# Design review: a nanobody against the endoribonuclease YoeB

Target, bacterial YoeB: MGKIRQKIYRKIVELIKDIDRSPFLGLGKPEPLKYELSGFWSRRINDEHRLVYQVTDTEIVIIACKYHYAE

Starting nanobody: QVQLAETGGGLVQPGGARTLSCAASESVSRLLATGWYRQAPGKPRELVAEILLISFIFYGDSLKGRFTISRDNAANTVNLQMNNLAPEDTALYYCNAVRIVGLELDEYWGQGTQVTVSS

Backbone model:
Amino acid sequence: MGKIRQKIYRKIVELIKDIDRSPFLGLGKPEPLKYELSGFWSRRINDEHRLVYQVTDTEIVIIACKYHYAE
Amino acid sequence: QVQLAETGGGLVQPGGARTLSCAASESVSRLLATGWYRQAPGKPRELVAEILLISFIFYGDSLKGRFTISRDNAANTVNLQMNNLAPEDTALYYCNAVRIVGLELDEYWGQGTQVTVSS
Repeated sequence: MGKIRQKIYRKIVELIKDIDRSPFLGLGKPEPLKYELSGFWSRRINDEHRLVYQVTDTEIVIIACKYHYAE
Repeated sequence: QVQLAETGGGLVQPGGARTLSCAASESVSRLLATGWYRQAPGKPRELVAEILLISFIFYGDSLKGRFTISRDNAANTVNLQMNNLAPEDTALYYCNAVRIVGLELDEYWGQGTQVTVSS
């Protein structure tokens, strides 16, 4: 297992814990998504990748999303 | 609970190719990670390939270029294409998945499928 994989896993875990504490504010520049992903949010893992999630009563639902240019 | 079922193992000649398939009991698009590990007799289990989210793909050391992992959302499978197989690739190959439950990461394993490369 390489150092890059470990860093990405640690960042994802960090974001998940922050989402639990504050689902819509905090680390990774939380942004609400639009159109067919309305009701979902994103947080930045790095410059190119985002964690896409929806918070329910029982779990955080991860929906994997291709990097999307904001500008 | 995620159930994983591997297929595609068997006996292969050196230099040959084989595709392993792992069927999941829930949508692979909802899993944090899906991948393949292997364990040869007397050795620790090691990462072969993993898809984390959509676009993070990791391969075990020295497997890059010979092995390719992909996800088939329509079939709900995670596939491992193995090329130029050698006796050193003989192992029990396991499908693995990681799901987020609350604040924890839960891991799931298949029963494994044996790939044997004749020497």

The site combined a helical face of YoeB, from Arg5 to Asp20, with nearby strand and loop residues, including Ile45, His49, Ile62 and Ala64. The nanobody's CDR2 reached from target Arg5 across to His49 and Ala64, CDR1 touched target Ile12, and CDR3 lay along the helix.

All structures and outcomes here came from computational prediction, not laboratory measurement. Residues are numbered sequentially along each chain, not by an antibody scheme, and every change was made in the nanobody.

## Trial 1: arginine in place of Leu52, lysine in place of Leu103

This pair was predicted to bind worse than the starting design. Leu52 had rested against target Ile8, Tyr9 and Ile12, and Leu103 against target Asp20. No reliable pose emerged, possibly because arginine put a charge into a largely nonpolar patch.

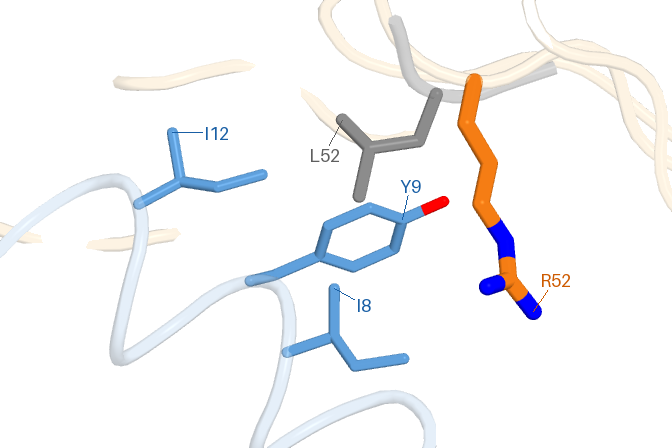
Arginine in place of Leu52, with the old side chain gray, the new one orange, and target Ile8, Tyr9 and Ile12 blue. The close-ups each come from a single predicted structure, whose polar contacts are dashed; a bond that most other predictions lack is treated as absent in the text.

## Trial 2: isoleucine in place of Leu32, leucine in place of Val98

Predicted affinity was essentially unchanged, so the starting design stayed. Position 32 traded target Ile12 for Ile62, while position 98 settled more fully against target Tyr9. These conservative hydrophobic swaps seemed only to redistribute the packing.

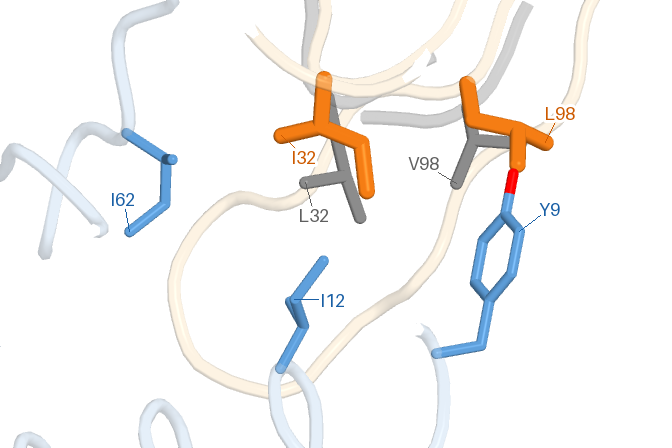
Isoleucine in place of Leu32 and leucine in place of Val98, with target Tyr9, Ile12 and Ile62.

## Trial 3: arginine in place of Ser55, valine in place of Leu105

These changes were expected to reduce affinity. Ser55 had hydrogen-bonded to target His49, and Leu105 had covered target Tyr9 and Val13. The new pose was uncertain, but arginine may have been too bulky, or valine too short.

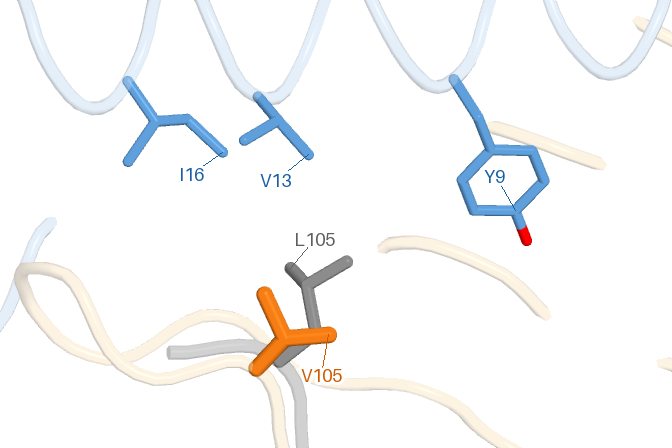
Valine in place of Leu105, overlaid on the earlier pose beside target Tyr9, Val13 and Ile16.

## Trial 4: valine in place of Ile54, isoleucine in place of Ser55

Predicted to bind more tightly, this variant became the best design so far. Val54 kept the contacts with target Ala64 and Cys65, while Ile55 packed against target His49 where serine had hydrogen-bonded. Covering that ring may have helped, though neither change was tested alone.

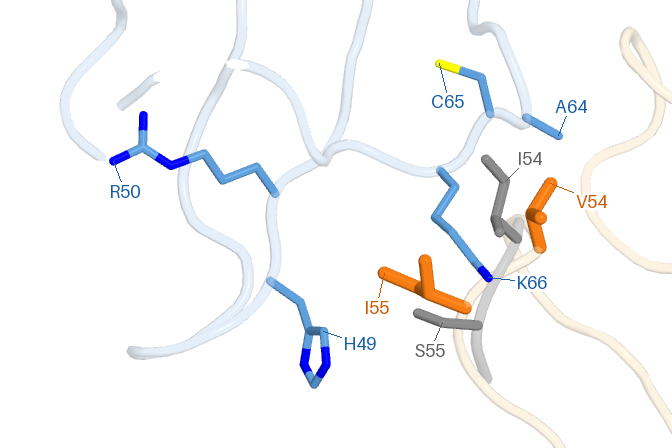
Valine in place of Ile54 and isoleucine in place of Ser55, with target His49, Ala64 and Cys65.

## Trial 5: threonine in place of Arg30, lysine in place of Phe58, proline in place of Leu103

By the score, this variant was inferior to the trial 4 design. Arg30 had only grazed target Val61, but Phe58 had covered target Met1, Arg5 and Ile8, and Leu103 target Ile16 and Asp20. The complex could not be placed reliably. Lysine might have repelled target Arg5, or proline distorted CDR3.

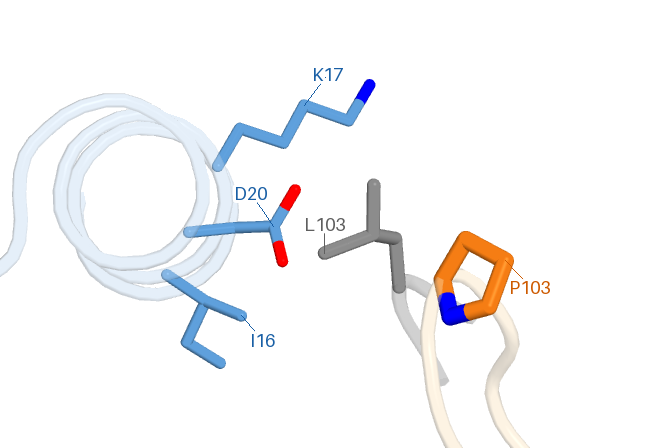
Proline in place of Leu103, overlaid on the earlier pose beside target Ile16, Lys17 and Asp20.

## Trial 6: glutamine in place of Glu50, methionine in place of Tyr59

Weaker binding was predicted. Glu50 had formed a salt bridge with target Arg5 and a hydrogen bond with target Tyr9, whereas Tyr59 had no consistent partner. Neutral glutamine cannot form that bridge, making it the likelier cause, although no dependable pose confirmed this.

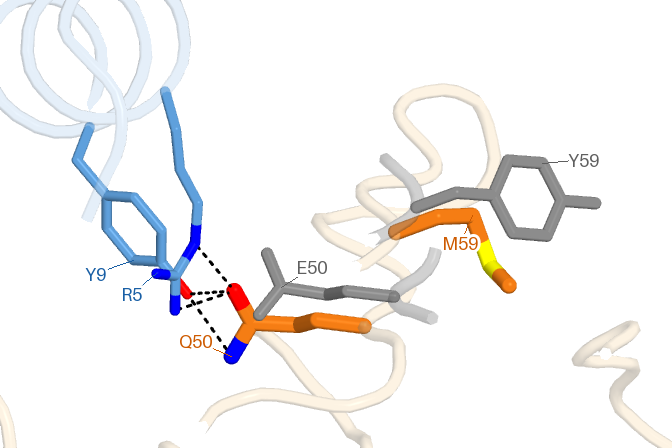
Glutamine in place of Glu50 and methionine in place of Tyr59, with target Arg5 and Tyr9.

## Trial 7: leucine in place of both Phe56 and Phe58, glycine in place of Tyr59

This set was predicted to bind far worse. Phe56 had lain against target Ile8, Ile45 and His49, with Phe58 also on target Ile8. The pose became uncertain, perhaps because three aromatic rings disappeared at once and glycine loosened the backbone.

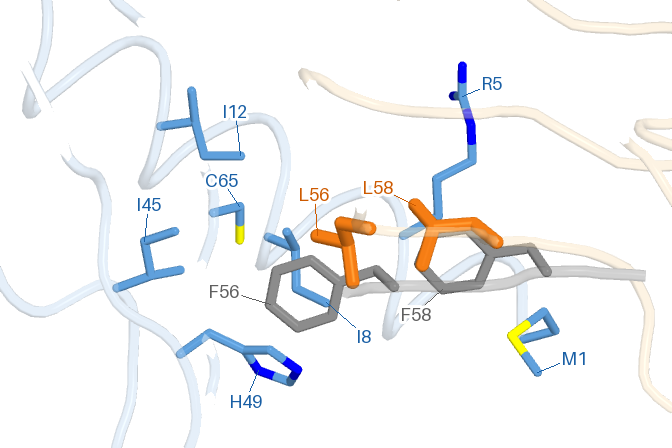
Leucine in place of Phe56 and Phe58, with target Arg5, Ile8, Ile45 and His49.

## Trial 8: isoleucine in place of Phe56, lysine in place of Arg99, tyrosine in place of Leu103

These changes were expected to enhance affinity and were carried forward. Tyr103 left target Ile16, kept Asp20 and reached Ile19 and Ile60, the last also picked up by nanobody Ile100. Ile56 retained only target His49, nanobody Leu53 lost packing, and position 99 still had no steady partner. The extended reach of CDR3 plausibly outweighed the losses in CDR2.

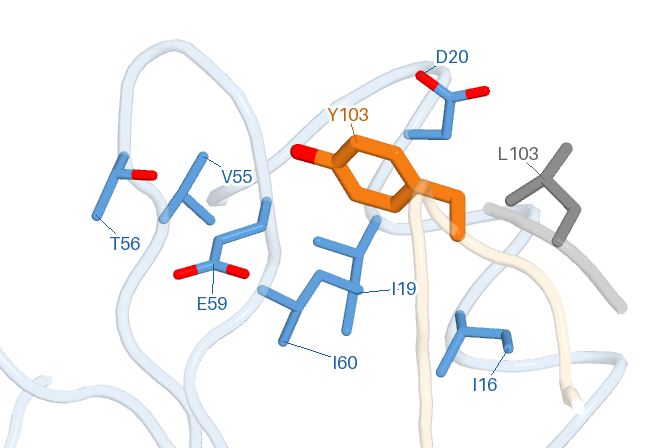
Tyrosine in place of Leu103, with target Ile16, Ile19, Asp20 and Ile60.

## Trial 9: arginine in place of Gly102, proline in place of Leu105

The pair was predicted to bind more weakly than the trial 8 design. Arg102 found no lasting contact, and Pro105 kept target Val13 but lost Tyr9 and Ile16. A new salt bridge from nanobody Glu104 to target Lys17 apparently did not compensate.

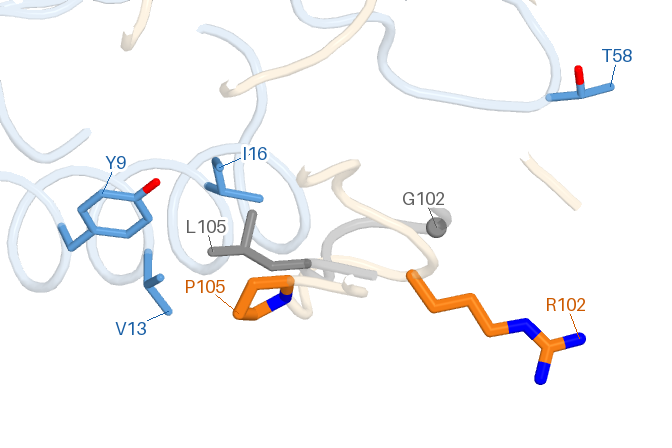
Proline in place of Leu105 and arginine in place of Gly102, with target Tyr9, Val13, Ile16 and Thr58.

## Trial 10: glutamate in place of Val54, histidine in place of Leu105

Predicted affinity fell sharply. Glu54 gave up valine's packing against target Ala64, Cys65 and Lys66, and His105 merely brushed target Val13. The backbone hydrogen bond between nanobody Ser29 and target Ala64 also vanished. Polar side chains were probably poor substitutes at these packing positions.

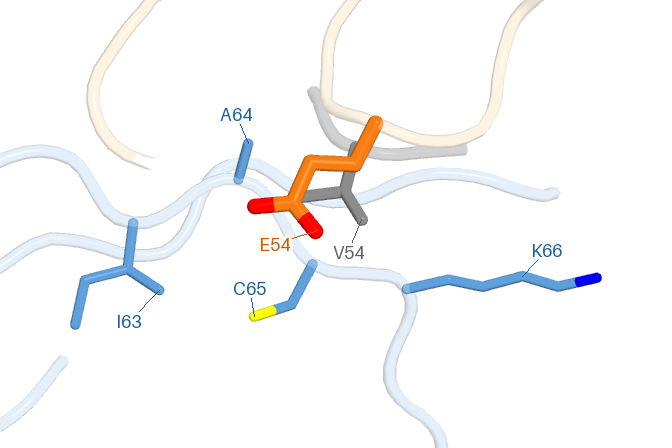
Glutamate in place of Val54, with target Ala64, Cys65 and Lys66.

## Trial 11: glutamine in place of Ile55, serine in place of Ile56

This variant was far inferior by the score. Ile56 had packed against target His49, while Ile55 had skimmed target His49 and Lys66. No trustworthy pose remained, suggesting that this stretch of CDR2 needed some hydrophobic surface.

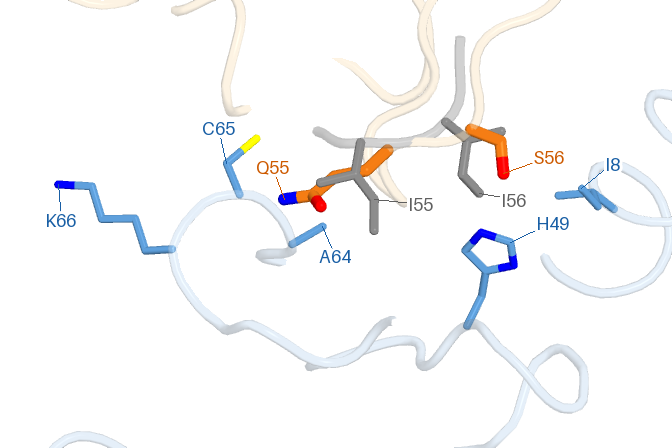
Glutamine in place of Ile55 and serine in place of Ile56, with target His49 and Lys66.

## Trial 12: leucine in place of Ser29, glycine in place of Ile55

The nanobody was predicted to bind worse. Its pose shifted, Leu29 lost the backbone hydrogen bond to target Ala64, and Gly55 had no stable contact. Nanobody Val54 moved from target Ala64 and Cys65 to Ile45. The new packing seemingly failed to repay those losses.

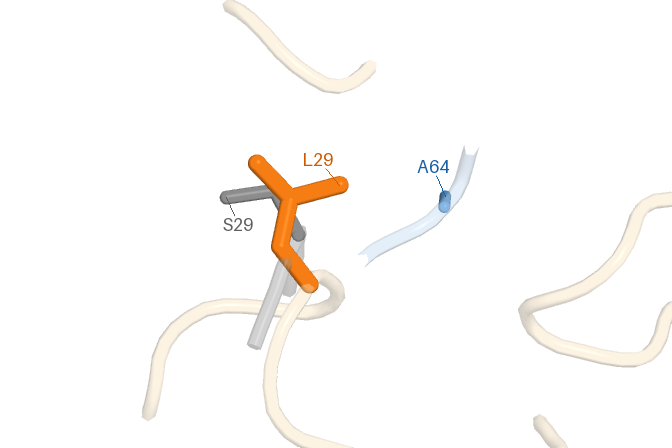
Leucine in place of Ser29, with target Ala64.

## Trial 13: leucine in place of Ser29, phenylalanine in place of Leu53, isoleucine in place of Val98

Together these were expected to reduce affinity greatly. Phe53 packed against target Ile12, Ile45 and Ala64, and Ile98 against target Tyr9, where their predecessors had made only glancing contact. However, the pose moved, and nanobody positions 29 and 54 both left target Ala64. The larger ring may have displaced its neighbours.

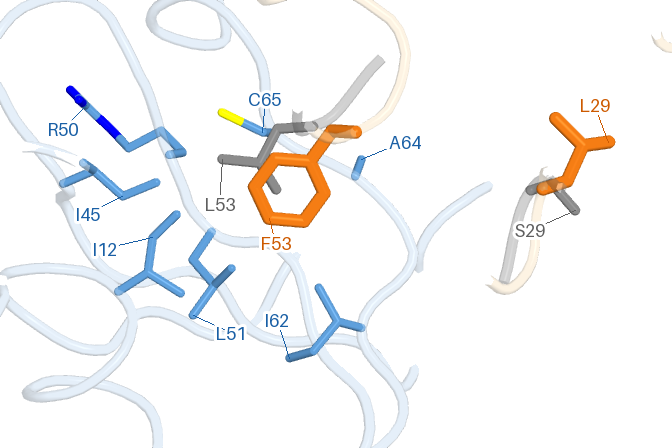
Phenylalanine in place of Leu53 and leucine in place of Ser29, with target Ile12, Ile45 and Ala64.

## Trial 14: asparagine in place of Ser29, aspartate in place of Ile56, valine in place of Leu105

Binding was predicted to weaken. In a shifted pose, Asp56 left target His49 and hydrogen-bonded to the backbone of target Lys66. Asn29 lost the bond to target Ala64, and Val105 held only target Tyr9. The new polar contact probably offered too little in return.

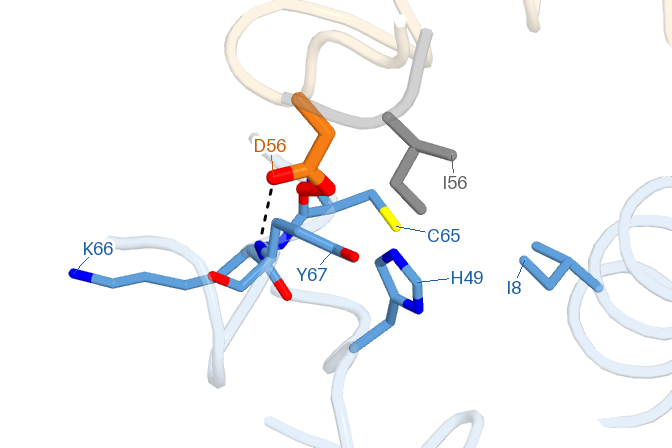
Aspartate in place of Ile56, with target His49 and Lys66.

## Trial 15: threonine in place of Ala33, phenylalanine in place of Tyr103

By the score, the result was inferior to the best design so far. Phe103 kept tyrosine's partners and added target Ile16, while Thr33 gained packing against target Tyr9 as nanobody Leu105 lost it. These contacts did not clearly explain the decline.

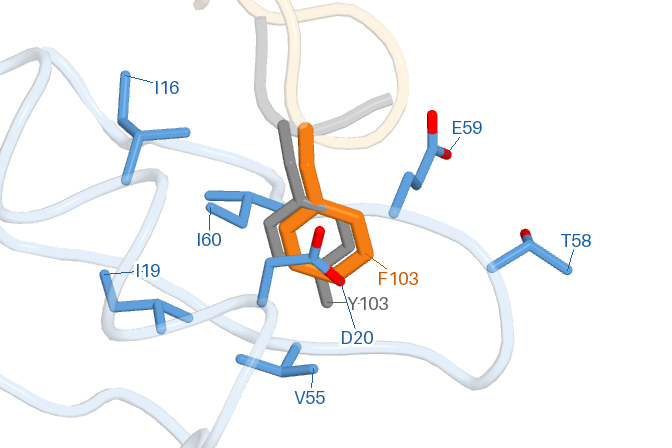
Phenylalanine in place of Tyr103, with target Ile16, Ile19, Asp20 and Ile60.

## Trial 16: methionine in place of Leu32, tryptophan in place of Ala33

Much weaker binding was predicted. Leu32 had rested on target Ile12, and Ala33 had lightly touched target Tyr9. The variant had no reliable placement, perhaps because tryptophan could not fit where alanine had sat.

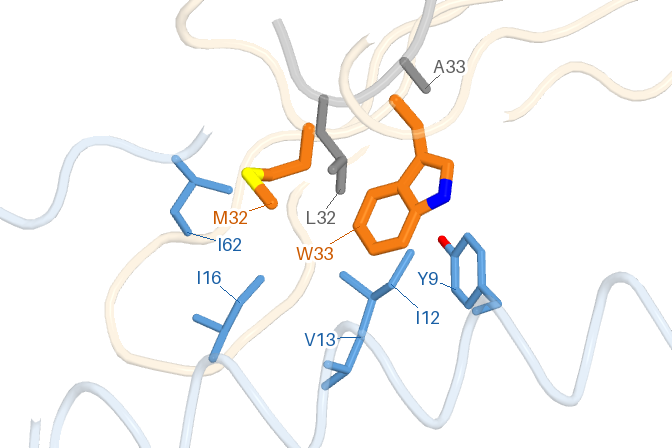
Methionine in place of Leu32 and tryptophan in place of Ala33, with target Tyr9 and Ile12.

## Trial 17: leucine in place of Ser29, isoleucine in place of Val54, valine in place of Leu105

This combination was expected to reduce affinity. Leu29 again lacked the backbone hydrogen bond, Ile54 kept only target Ala64, and Val105 scarcely reached target Val13 and Ile16. Contact thinned at every changed position, so any of them could have contributed.

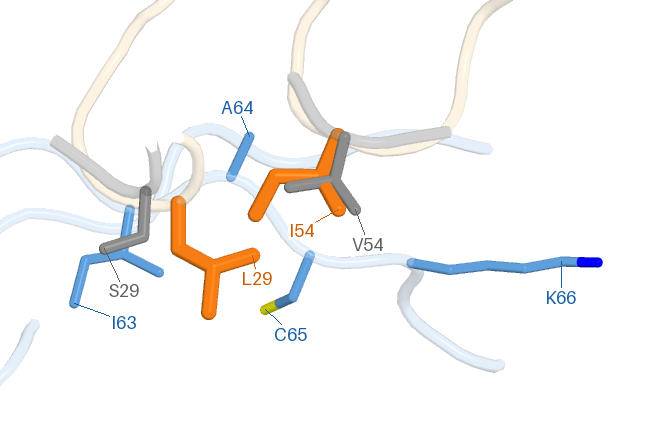
Isoleucine in place of Val54 and leucine in place of Ser29, with target Ile63, Ala64 and Cys65.

## Trial 18: phenylalanine in place of Leu32, glycine in place of Ile55

This pair was predicted to bind far more tightly and was kept. Phe32 spanned target Tyr9, Ile12 and Val13, where leucine had met only Ile12, and Gly55 grazed target Ala64. The pose shifted: nanobody Leu53 reached target Ile62, and Val54 traded target Ala64 and Cys65 for Ile12 and Ile45. Nanobody Ser29 lost its backbone hydrogen bond, which was therefore dispensable in this arrangement.

Since Gly55 had also appeared in the unfavourable trial 12, the broad ring lying on the hydrophobic helix face was the likelier driver, though glycine may have eased the shift.

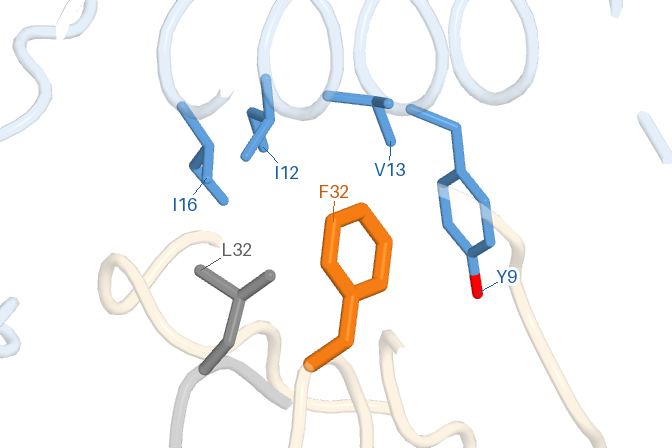
Phenylalanine in place of Leu32, with target Tyr9, Ile12, Val13 and Ile16.

## The final design and what YoeB wants

The best design overall combined trials 4, 8 and 18. It had a confidently modelled interface and was predicted to bind far better than the start.

Final nanobody: QVQLAETGGGLVQPGGARTLSCAASESVSRLFATGWYRQAPGKPRELVAEILLVGIIFYGDSLKGRFTISRDNAANTVNLQMNNLAPEDTALYYCNAVKIVGYELDEYWGQGTQVTVSS

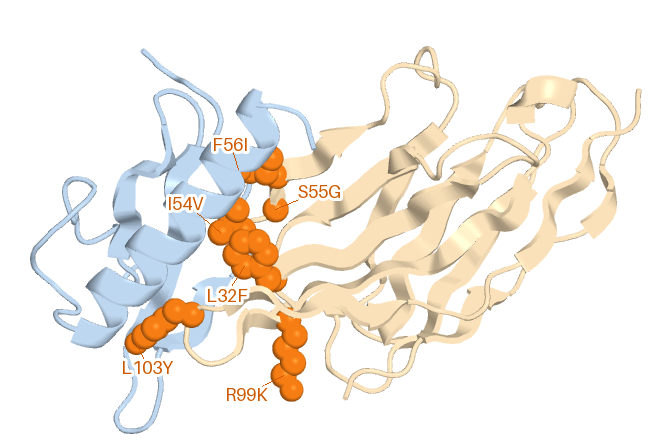
The final complex, with YoeB pale blue, the nanobody pale orange, and side chains that differ from the start as orange spheres.

The predictions favored hydrophobic coverage of target Tyr9, Ile12, Val13 and Ile16, supplied by aromatic Phe32 and aliphatic Leu52, Ile100 and Leu105. Modest nonpolar side chains at nanobody positions 53, 54 and 56 suited the target's strands. Polar contacts flanked this core: nanobody Glu50 and Tyr37 engaged target Arg5, with Phe58 packed alongside, while nanobody Tyr103 hydrogen-bonded to target Asp20.

Disfavored variants put charge at nanobody positions 52, 54 or 58, polar residues at 56, or bulk at 29, 33 or 53. Others neutralized Glu50 or replaced Leu105 with something shorter or more polar. Because changes always came in groups, each of these single-position preferences remains an inference.